# A minibinder against a Peptoniphilus Fe/B12 periplasmic-binding protein

The target is an Fe/B12 periplasmic-binding domain-containing protein from Peptoniphilus. Its site consists of a β-strand and the neighbouring helices and loops, which present a mixture of hydrophobic, polar and charged side chains.

Target sequence: MKKKYLIILLTLPLIFSGCKKTNSEAANSSQEAPKNSIQSEKVEAEDTSAKENQDKQIEEKYNIVALTRNISLILKEIGYENVGGTVEEAKDLYPEAKIIGNEKNPDPDLVFDVYPDLILTDSSNHSDFLSKMHDYNFKKQCRSMTYPLSSAPSLEEYIYVFCKDIDYPKYSEENPIPEDLLNKIEKELNQ

Starting binder, 63 residues long: NPFSGYGRFYVLDRVERYETMVRVTLQAVRRDGEPLDPWHRKLFANEAEAEAFLEQFRKEMAQ

This is the structural model for those sequences.
């Protein structure tokens, strides 16, 4: 029973009205699809394309560099594919991604060459590395996030905030992650 | 200063409380206050850790 209150205390004014997430939700009024049931007769062509249409409802806007295996593993398990770079420890999870070093020593020049929109880590040990990337962030206008996983009180809430912050609203309090998937992720992270 | 350079700064955008965590968002702005695309977000296990980070951020920006 995981009904959690999201309490936003410090953003009381109508500042940040430029939050784009609300617009995406309003624009997702795909109520039209259910009423046109005639299309359900085209069974043969739908087996493959119907799957792809549903997957395409969740746009992957950011090319991500993941600086740890844990971040790469969460991305993989939630189905995020737009990962341009990862570390040696996670090359099995994203074999098409550029290897930008290892968790202990990510290489700023290799990360720069990926041209990422977003750089993610769960390790406080990457603070100095992210400071080195600050010039890149200002010139490329790249974003970065540090998501300390090992001290997170709730993996479920961690994943919901994670999905929200990468603009990949597959899982949330309103669309909960299946318990078996959550348990799988937790088991894999503890390995 | 990891929060400034090239006529640009990070400023505190918001602090958001979740059931078990606190998120701090820093927003990149130009010298005249116009917002830019970059932001930096940190997720903390509790308010005390978030406040310690914010105190350090304020000290860095005060020089």
């Amino acid at each position: 029973m995981k009904k959690k209150y999201l309490i936003i205390l410090l953003t009381l004014p109508l500042i940040f009205s430029g939050c784009k997430k609300t617009n995406s939700e309003a624009a997702n009024s795909s109520q039209e699809a259910p009423k046109n049931s005639i299309q359900s007769e085209k069974v043969e062509a739908e087996d493959t394309s119907a799957k792809e249409n549903q997957d395409k409802q969740i746009e992957e806007k950011y090319n991500i560099v993941a600086l740890t295996r844990n971040i790469s593993l969460i991305l993989k398990e939630i189905g995020y594919e737009n990962v341009g770079g990862t570390v040696e420890e996670a090359k099995d999870l994203y074999p098409e991604a550029k290897i930008i070093g290892n968790e202990k020593n990510p290489d700023p020049d290799l990360v720069f060459d990926v041209y990422p929109d977003l750089i993610l880590t769960d390790s406080s040990n990457h603070s100095d590395f992210l400071s080195k990337m600050h010039d890149y962030n200002f010139k490329k206008q790249c974003r970065s996030m540090t998501y300390p996983l090992s001290s997170a009180p709730s993996l479920e809430e961690y994943i919901y905030v994670f999905c929200k912050d990468i603009d990949y609203p597959k899982y949330s309090e309103e669309n909960p992650i299946p318990e078996d998937l959550l348990n799988k992720i937790e088991k894999e992270l503890n390995q | 200063n990891p929060f400034s350079g090239y006529g640009r700064f990070y400023v505190l955008d918001r602090v958001e409380r979740y059931e078990t965590m606190v998120r701090v968002t820093l927003q990149a702005v130009r010298r005249d206050g116009e917002p830019l695309d970059p932001w930096h977000r940190k997720l903390f296990a509790n308010e005390a850790e978030a406040e310690a980070f914010l105190e350090q951020f304020r000290k860095e920006m005060a020089q």

All structures and outcomes here are computed predictions, and none has been checked in the laboratory. Each mutant carries one change to the binder and is compared with the parent sequence, meaning the best design up to that point.

## The binder's strands and connecting loops

The first mutant, p.Met21Glu, alters a second-strand methionine that rests against the target's Pro153, Glu157 and Tyr158. Predicted binding is reduced, and the mutant has no reliable placement on the target. A likely reason is that a carboxylate suits neither the nonpolar rings nor the negative charge of Glu157.

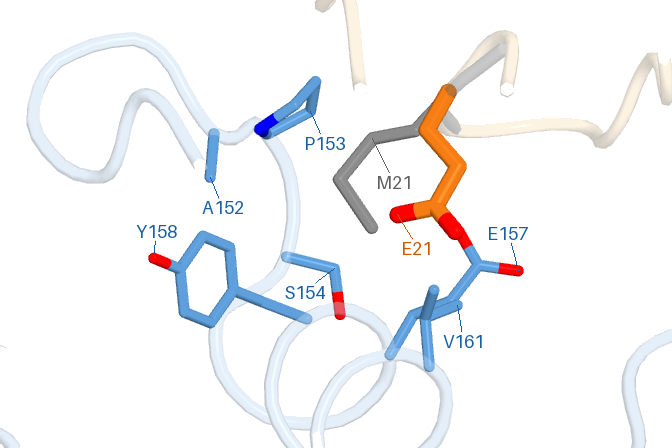
The p.Met21Glu mutant is laid onto the parent's pose, with the old side chain gray, the new one orange and target residues, including Pro153, Glu157 and Tyr158, blue. These views use one predicted model apiece and draw its polar contacts as dashes; some don't hold up in repeat predictions, and the text doesn't count them.

In the first strand, p.Asp13Asn replaces an aspartate that has no steady contact with the target. The change is expected to hurt, and the arrangement of the complex becomes uncertain. Asparagine keeps the shape and removes the charge, but the contacts do not explain the loss.

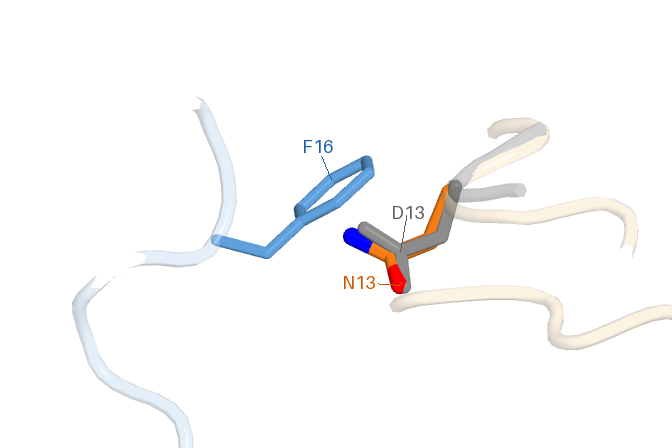
The p.Asp13Asn mutant is overlaid on the parent's pose near target Phe16.

The change p.Arg41His falls in the third strand, where arginine forms backbone hydrogen bonds with target Ser144 and Thr146, lies against Met145 and makes a salt bridge to Asp165. This mutant is expected to be a weaker binder. No dependable complex emerges, perhaps because histidine, shorter and mostly neutral, cannot match arginine's reach or charge.

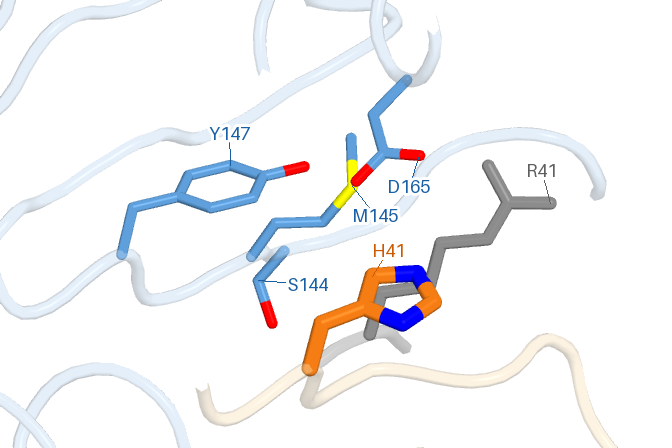
The change p.Arg41His is shown with target Ser144, Met145, Tyr147 and Asp165.

With p.Phe9Tyr, a hydroxyl is added to a first-strand ring that only grazes target Phe138. Predicted binding is essentially unchanged, and the parent sequence stays. Tyrosine grazes the same residue, while a shift in the binder's position brings its Tyr10 against target His134. Position 9 seems too peripheral for the hydroxyl to matter.

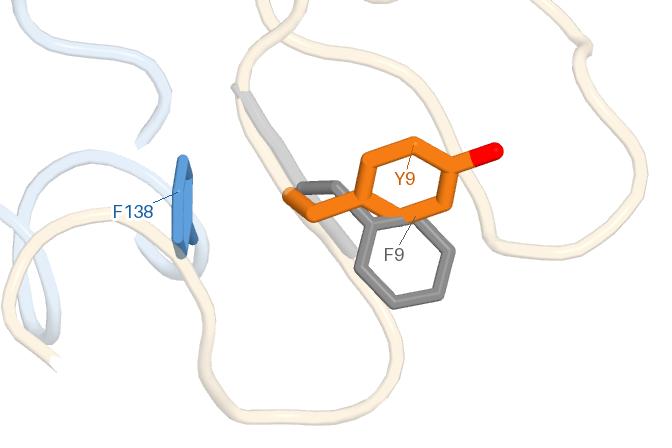
The change p.Phe9Tyr appears beside target Phe138, with the parent laid onto the new pose.

Next, p.Trp39Gln replaces a third-strand tryptophan that lies against target Leu118, Arg143 and Met145 and pairs its backbone with Ser144. The change is expected to hurt, and the binder can no longer be placed with confidence. Glutamine could make the same backbone bonds, so the missing ingredient is probably the broad nonpolar face of the indole.

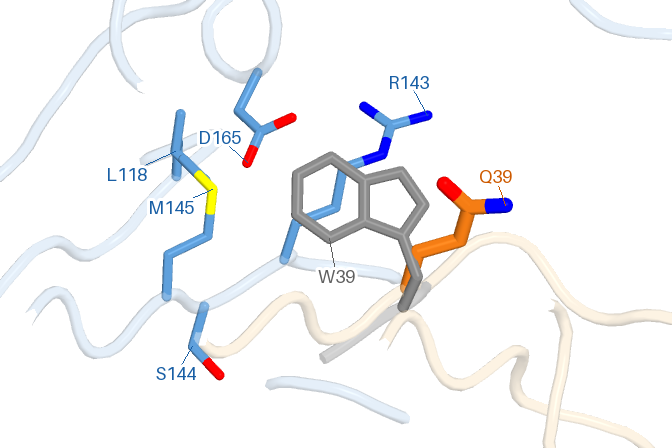
The p.Trp39Gln mutant is overlaid on the parent's pose by target Leu118, Arg143, Ser144 and Met145.

The change p.Glu19Asp shortens a loop residue that makes a backbone hydrogen bond to target Glu157. Predicted binding is reduced, with no well-defined complex. The charge is conserved and the old contact uses the backbone, so the cause is unclear; aspartate may favor a different loop shape.

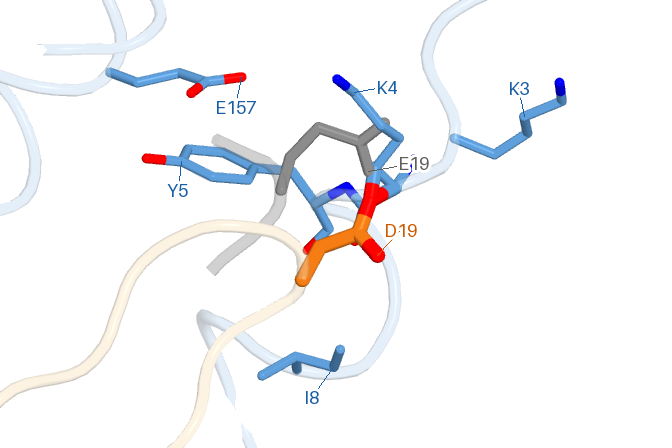
The change p.Glu19Asp is shown with target Lys3, Lys4, Tyr5, Ile8 and Glu157.

Back in the third strand, p.Leu43Trp enlarges a leucine that sits among target Tyr147, Tyr158 and Val161 and pairs its backbone with Thr146. A weaker binder is expected, and its position on the target is unresolved. Tryptophan is hydrophobic too, but it may be too bulky for this space.

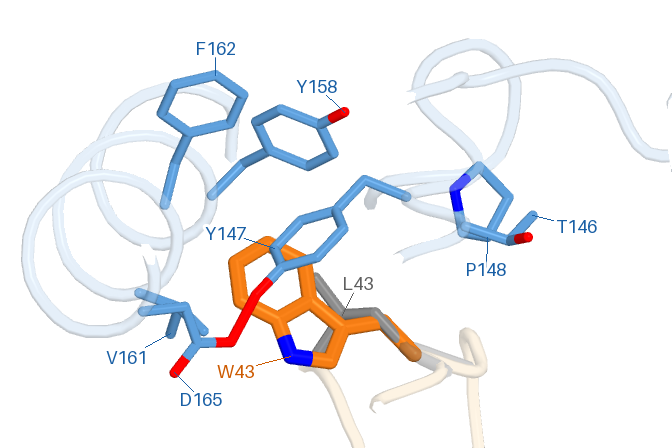
The p.Leu43Trp mutant is overlaid on the parent's pose among target Tyr147, Tyr158, Val161 and Phe162.

The change p.Leu43Glu puts an acid in place of that leucine, among the same target side chains. Predicted binding is again reduced, without a trustworthy structure. Burying a charge is probably costly here, and together the two mutants suggest a need for both nonpolar character and moderate size.

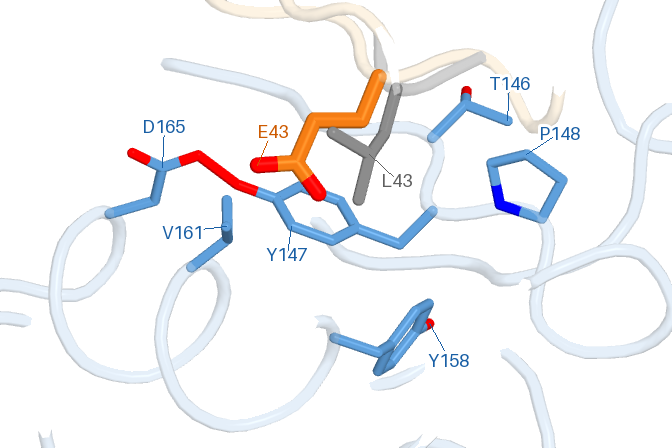
The p.Leu43Glu mutant is overlaid on the parent's pose among target Tyr147, Tyr158, Val161 and Asp165.

## The binder's amino-terminal loop and second strand

The change p.Ser4Glu affects a loop serine that lightly brushes target His134 and Phe138. It is expected to make little difference and is not kept. The binder shifts, its new glutamate just reaches target Ser131, and its Tyr6 stops leaning on target Asp135. Such glancing contacts probably contribute little.

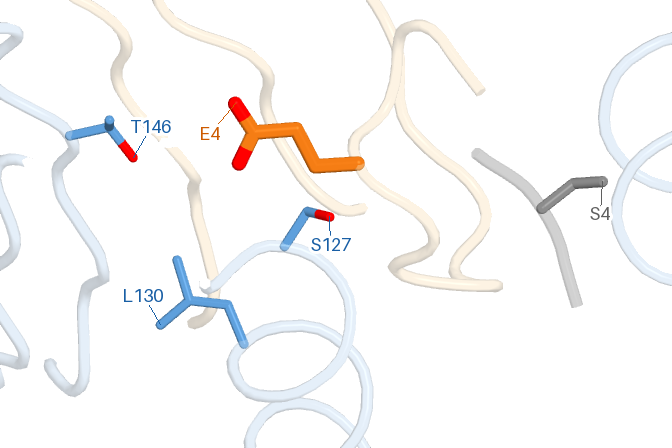
The change p.Ser4Glu appears with target Ser127, Leu130 and Thr146, with the parent laid onto the new pose.

Next door, p.Phe3Val removes a ring that makes only marginal contact with target Phe138. Predicted binding stays about level, so phenylalanine remains. In the shifted complex, valine has no steady partner, and binder Tyr6 again loses its packing against target Asp135. The ring at position 3 appears dispensable.

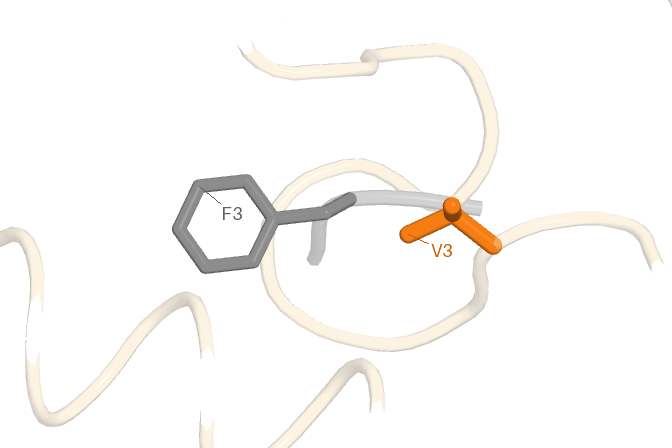
The change p.Phe3Val is shown with the parent laid onto the new pose and no target residue close enough to draw.

In the second strand, p.Arg23Tyr replaces an arginine that touches and forms a salt bridge with target Asp165, close to the like charge of target Lys164. This mutant is expected to be a weaker binder, and it finds no convincing position. The salt bridge is plausibly worth more than any relief from repulsion by the lysine.

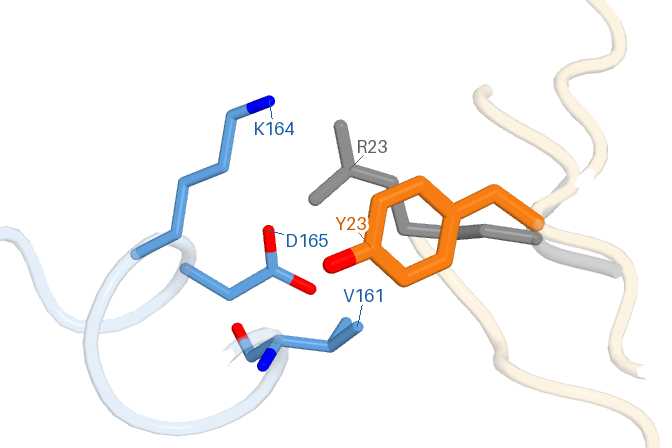
The p.Arg23Tyr mutant is overlaid on the parent's pose beside target Val161, Lys164 and Asp165.

At the tip of the chain, p.Asn1Gln lengthens a residue that skims target His134. The change is expected neither to help nor to hurt, and it is set aside. Glutamine makes no lasting contact. As the binder shifts, its Tyr10 gains packing against target His134 while its Tyr6 loses packing against target Asp135, suggesting that this edge can rearrange at little cost.

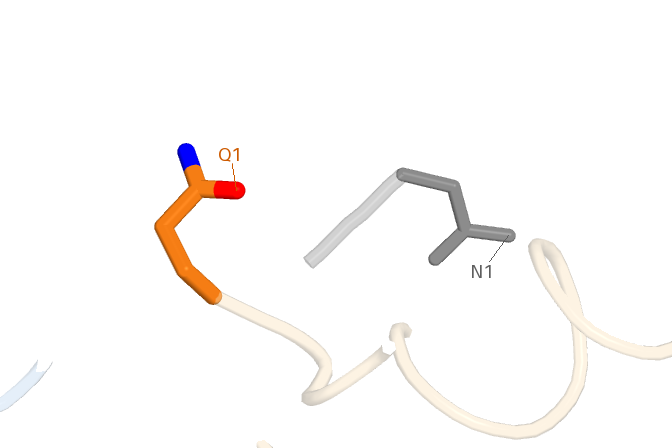
The change p.Asn1Gln is shown with the parent laid onto the new pose and no target residue within drawing range.

## Along the binder's third and first strands

The change p.Lys42Tyr concerns a third-strand lysine that scarcely reaches target Thr146. Predicted binding is improved, and this mutant becomes the parent sequence. The binder adjusts its position, and the tyrosine settles against Thr146. A ring that favors β-structure and covers the neighbouring threonine may reinforce the pairing of binder and target strands.

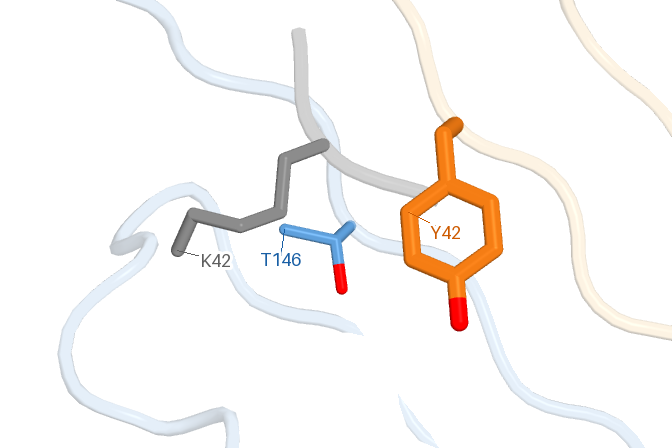
The change p.Lys42Tyr is shown with target Thr146.

On that background, p.Glu16Asp shortens a first-strand glutamate in faint contact with target Glu32. The change is expected to help, and it is carried forward alongside Tyr42. Aspartate itself has no steady target contact, but the complex shifts: binder Val11 and Gln27 now lie against target Tyr5, and binder Asp13 hydrogen bonds to it. The benefit may be indirect, arising from these contacts or from drawing a negative charge away from Glu32.

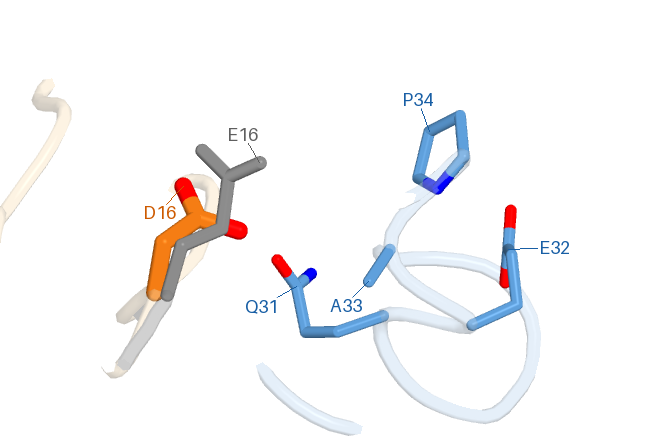
The change p.Glu16Asp is shown with target Gln31, Glu32, Ala33 and Pro34.

The change p.Asp13Lys reverses the charge of the aspartate that now touches and hydrogen bonds to target Tyr5. Predicted binding is reduced, so aspartate stays. In the altered pose, lysine only brushes target Leu10, and binder Val11, Gln27 and Val29 all lose their packing against Tyr5. That loss may contribute, but asparagine is also unfavorable in a parent without the Tyr5 contacts. Removal of the negative charge is a possible cause common to both.

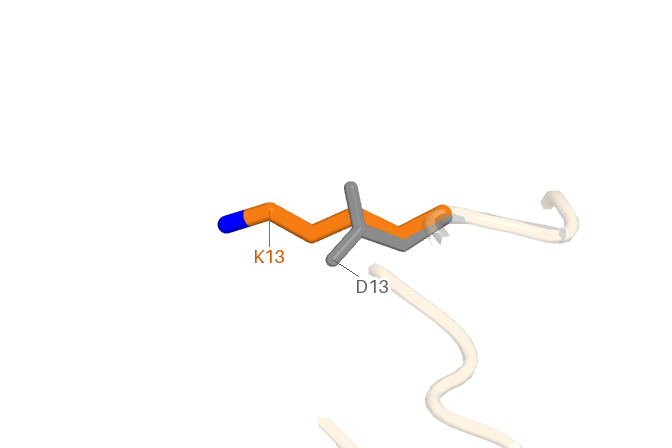
The change p.Asp13Lys is shown with the parent laid onto the new pose and no target residue near enough to include.

Just before the third strand, p.Pro38Asn replaces a loop proline resting on target Gln141. Predicted binding is about the same, and proline is retained. With the binder repositioned, asparagine hydrogen bonds to the backbone of target Lys139 and touches both that residue and Cys142, while binder Arg8 loses its packing against target Phe138. The gains and losses may simply cancel.

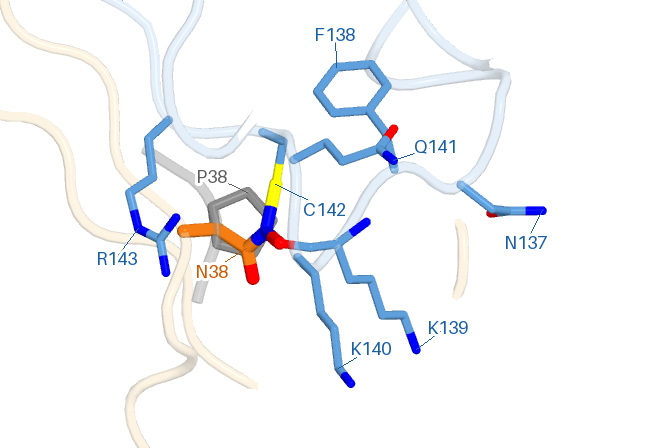
The change p.Pro38Asn is shown with target residues Asn137 through Arg143.

The change p.Tyr18His puts a smaller, more polar ring in place of a first-strand tyrosine lying against target Val161. This mutant is expected to be a much stronger binder and becomes the parent sequence. Histidine itself only grazes target Glu157 and Glu173, but the binder resettles so that its Leu43 touches target Ser151 and makes a backbone hydrogen bond to it. Meanwhile, binder Glu19 loses its backbone bond to target Glu157, and binder Thr20 no longer rests on target Pro153 and Ser154. The large gain may therefore come from better seating of the third strand rather than from histidine's own contacts.

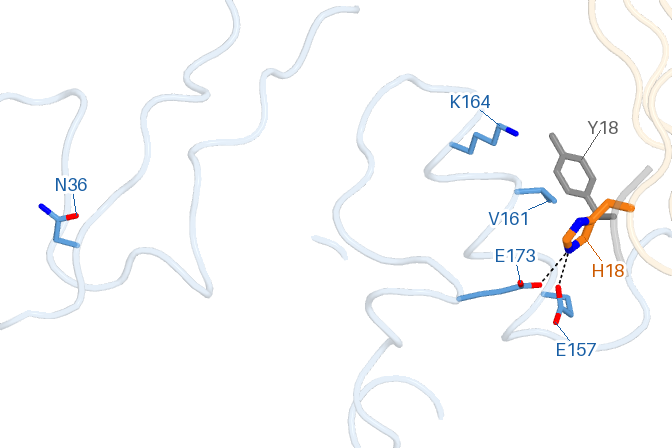
The change p.Tyr18His is shown with target Asn36, Glu157, Val161, Lys164 and Glu173.

## The interface as a whole

The best design combines p.Lys42Tyr, p.Glu16Asp and p.Tyr18His. Its predicted binding is greatly improved over the starting design, and its interface is modelled with confidence.

Final sequence: NPFSGYGRFYVLDRVDRHETMVRVTLQAVRRDGEPLDPWHRYLFANEAEAEAFLEQFRKEMAQ

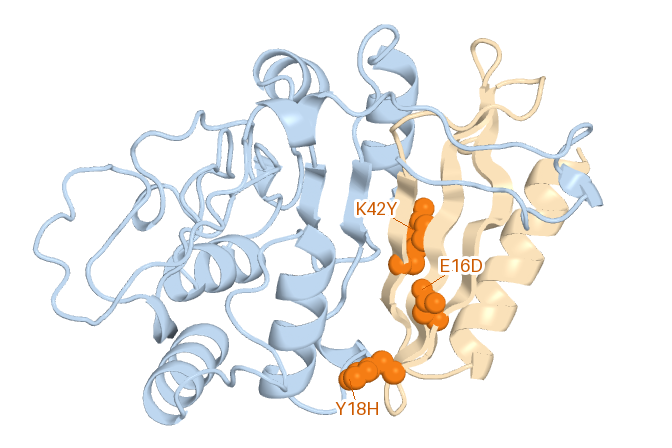
The whole final complex is shown with the target pale blue, the binder pale orange and the side chains that differ from the start as orange spheres.

The predictions favor a binder whose third strand pairs with the target's strand, using the backbone of binder residues 39, 41 and 43 to meet target Ser144 and Thr146. Along it, they favor a broad aromatic at position 39 over target Leu118, Arg143 and Met145, a long arginine at 41, tyrosine at 42 against target Thr146, and a medium-sized hydrophobic residue at 43 beside target Tyr147 and Ser151. In the second strand, the preferred residues are nonpolar Met21, which ends up against target Ala152, Pro153 and Val161, and positively charged Arg23, paired with target Asp165.

Around this core, the predictions favor binder Asp13, Asp16, His18 and Glu19, although direct contacts explain these preferences poorly. The contacts with target Tyr5 do not persist in the final interface, and Glu19 ends up near the like charges of target Glu157 and Glu173. Binder positions 1, 3, 4, 9 and 38 tolerate the one substitution tried at each, with no predicted gain.

The changes to avoid, on these predictions, are acids at binder positions 21 or 43, a very bulky ring at 43, a smaller polar residue at 39, and loss of the arginines at 23 and 41. Removing the acid at 13 or shortening the one at 19 is also expected to hurt.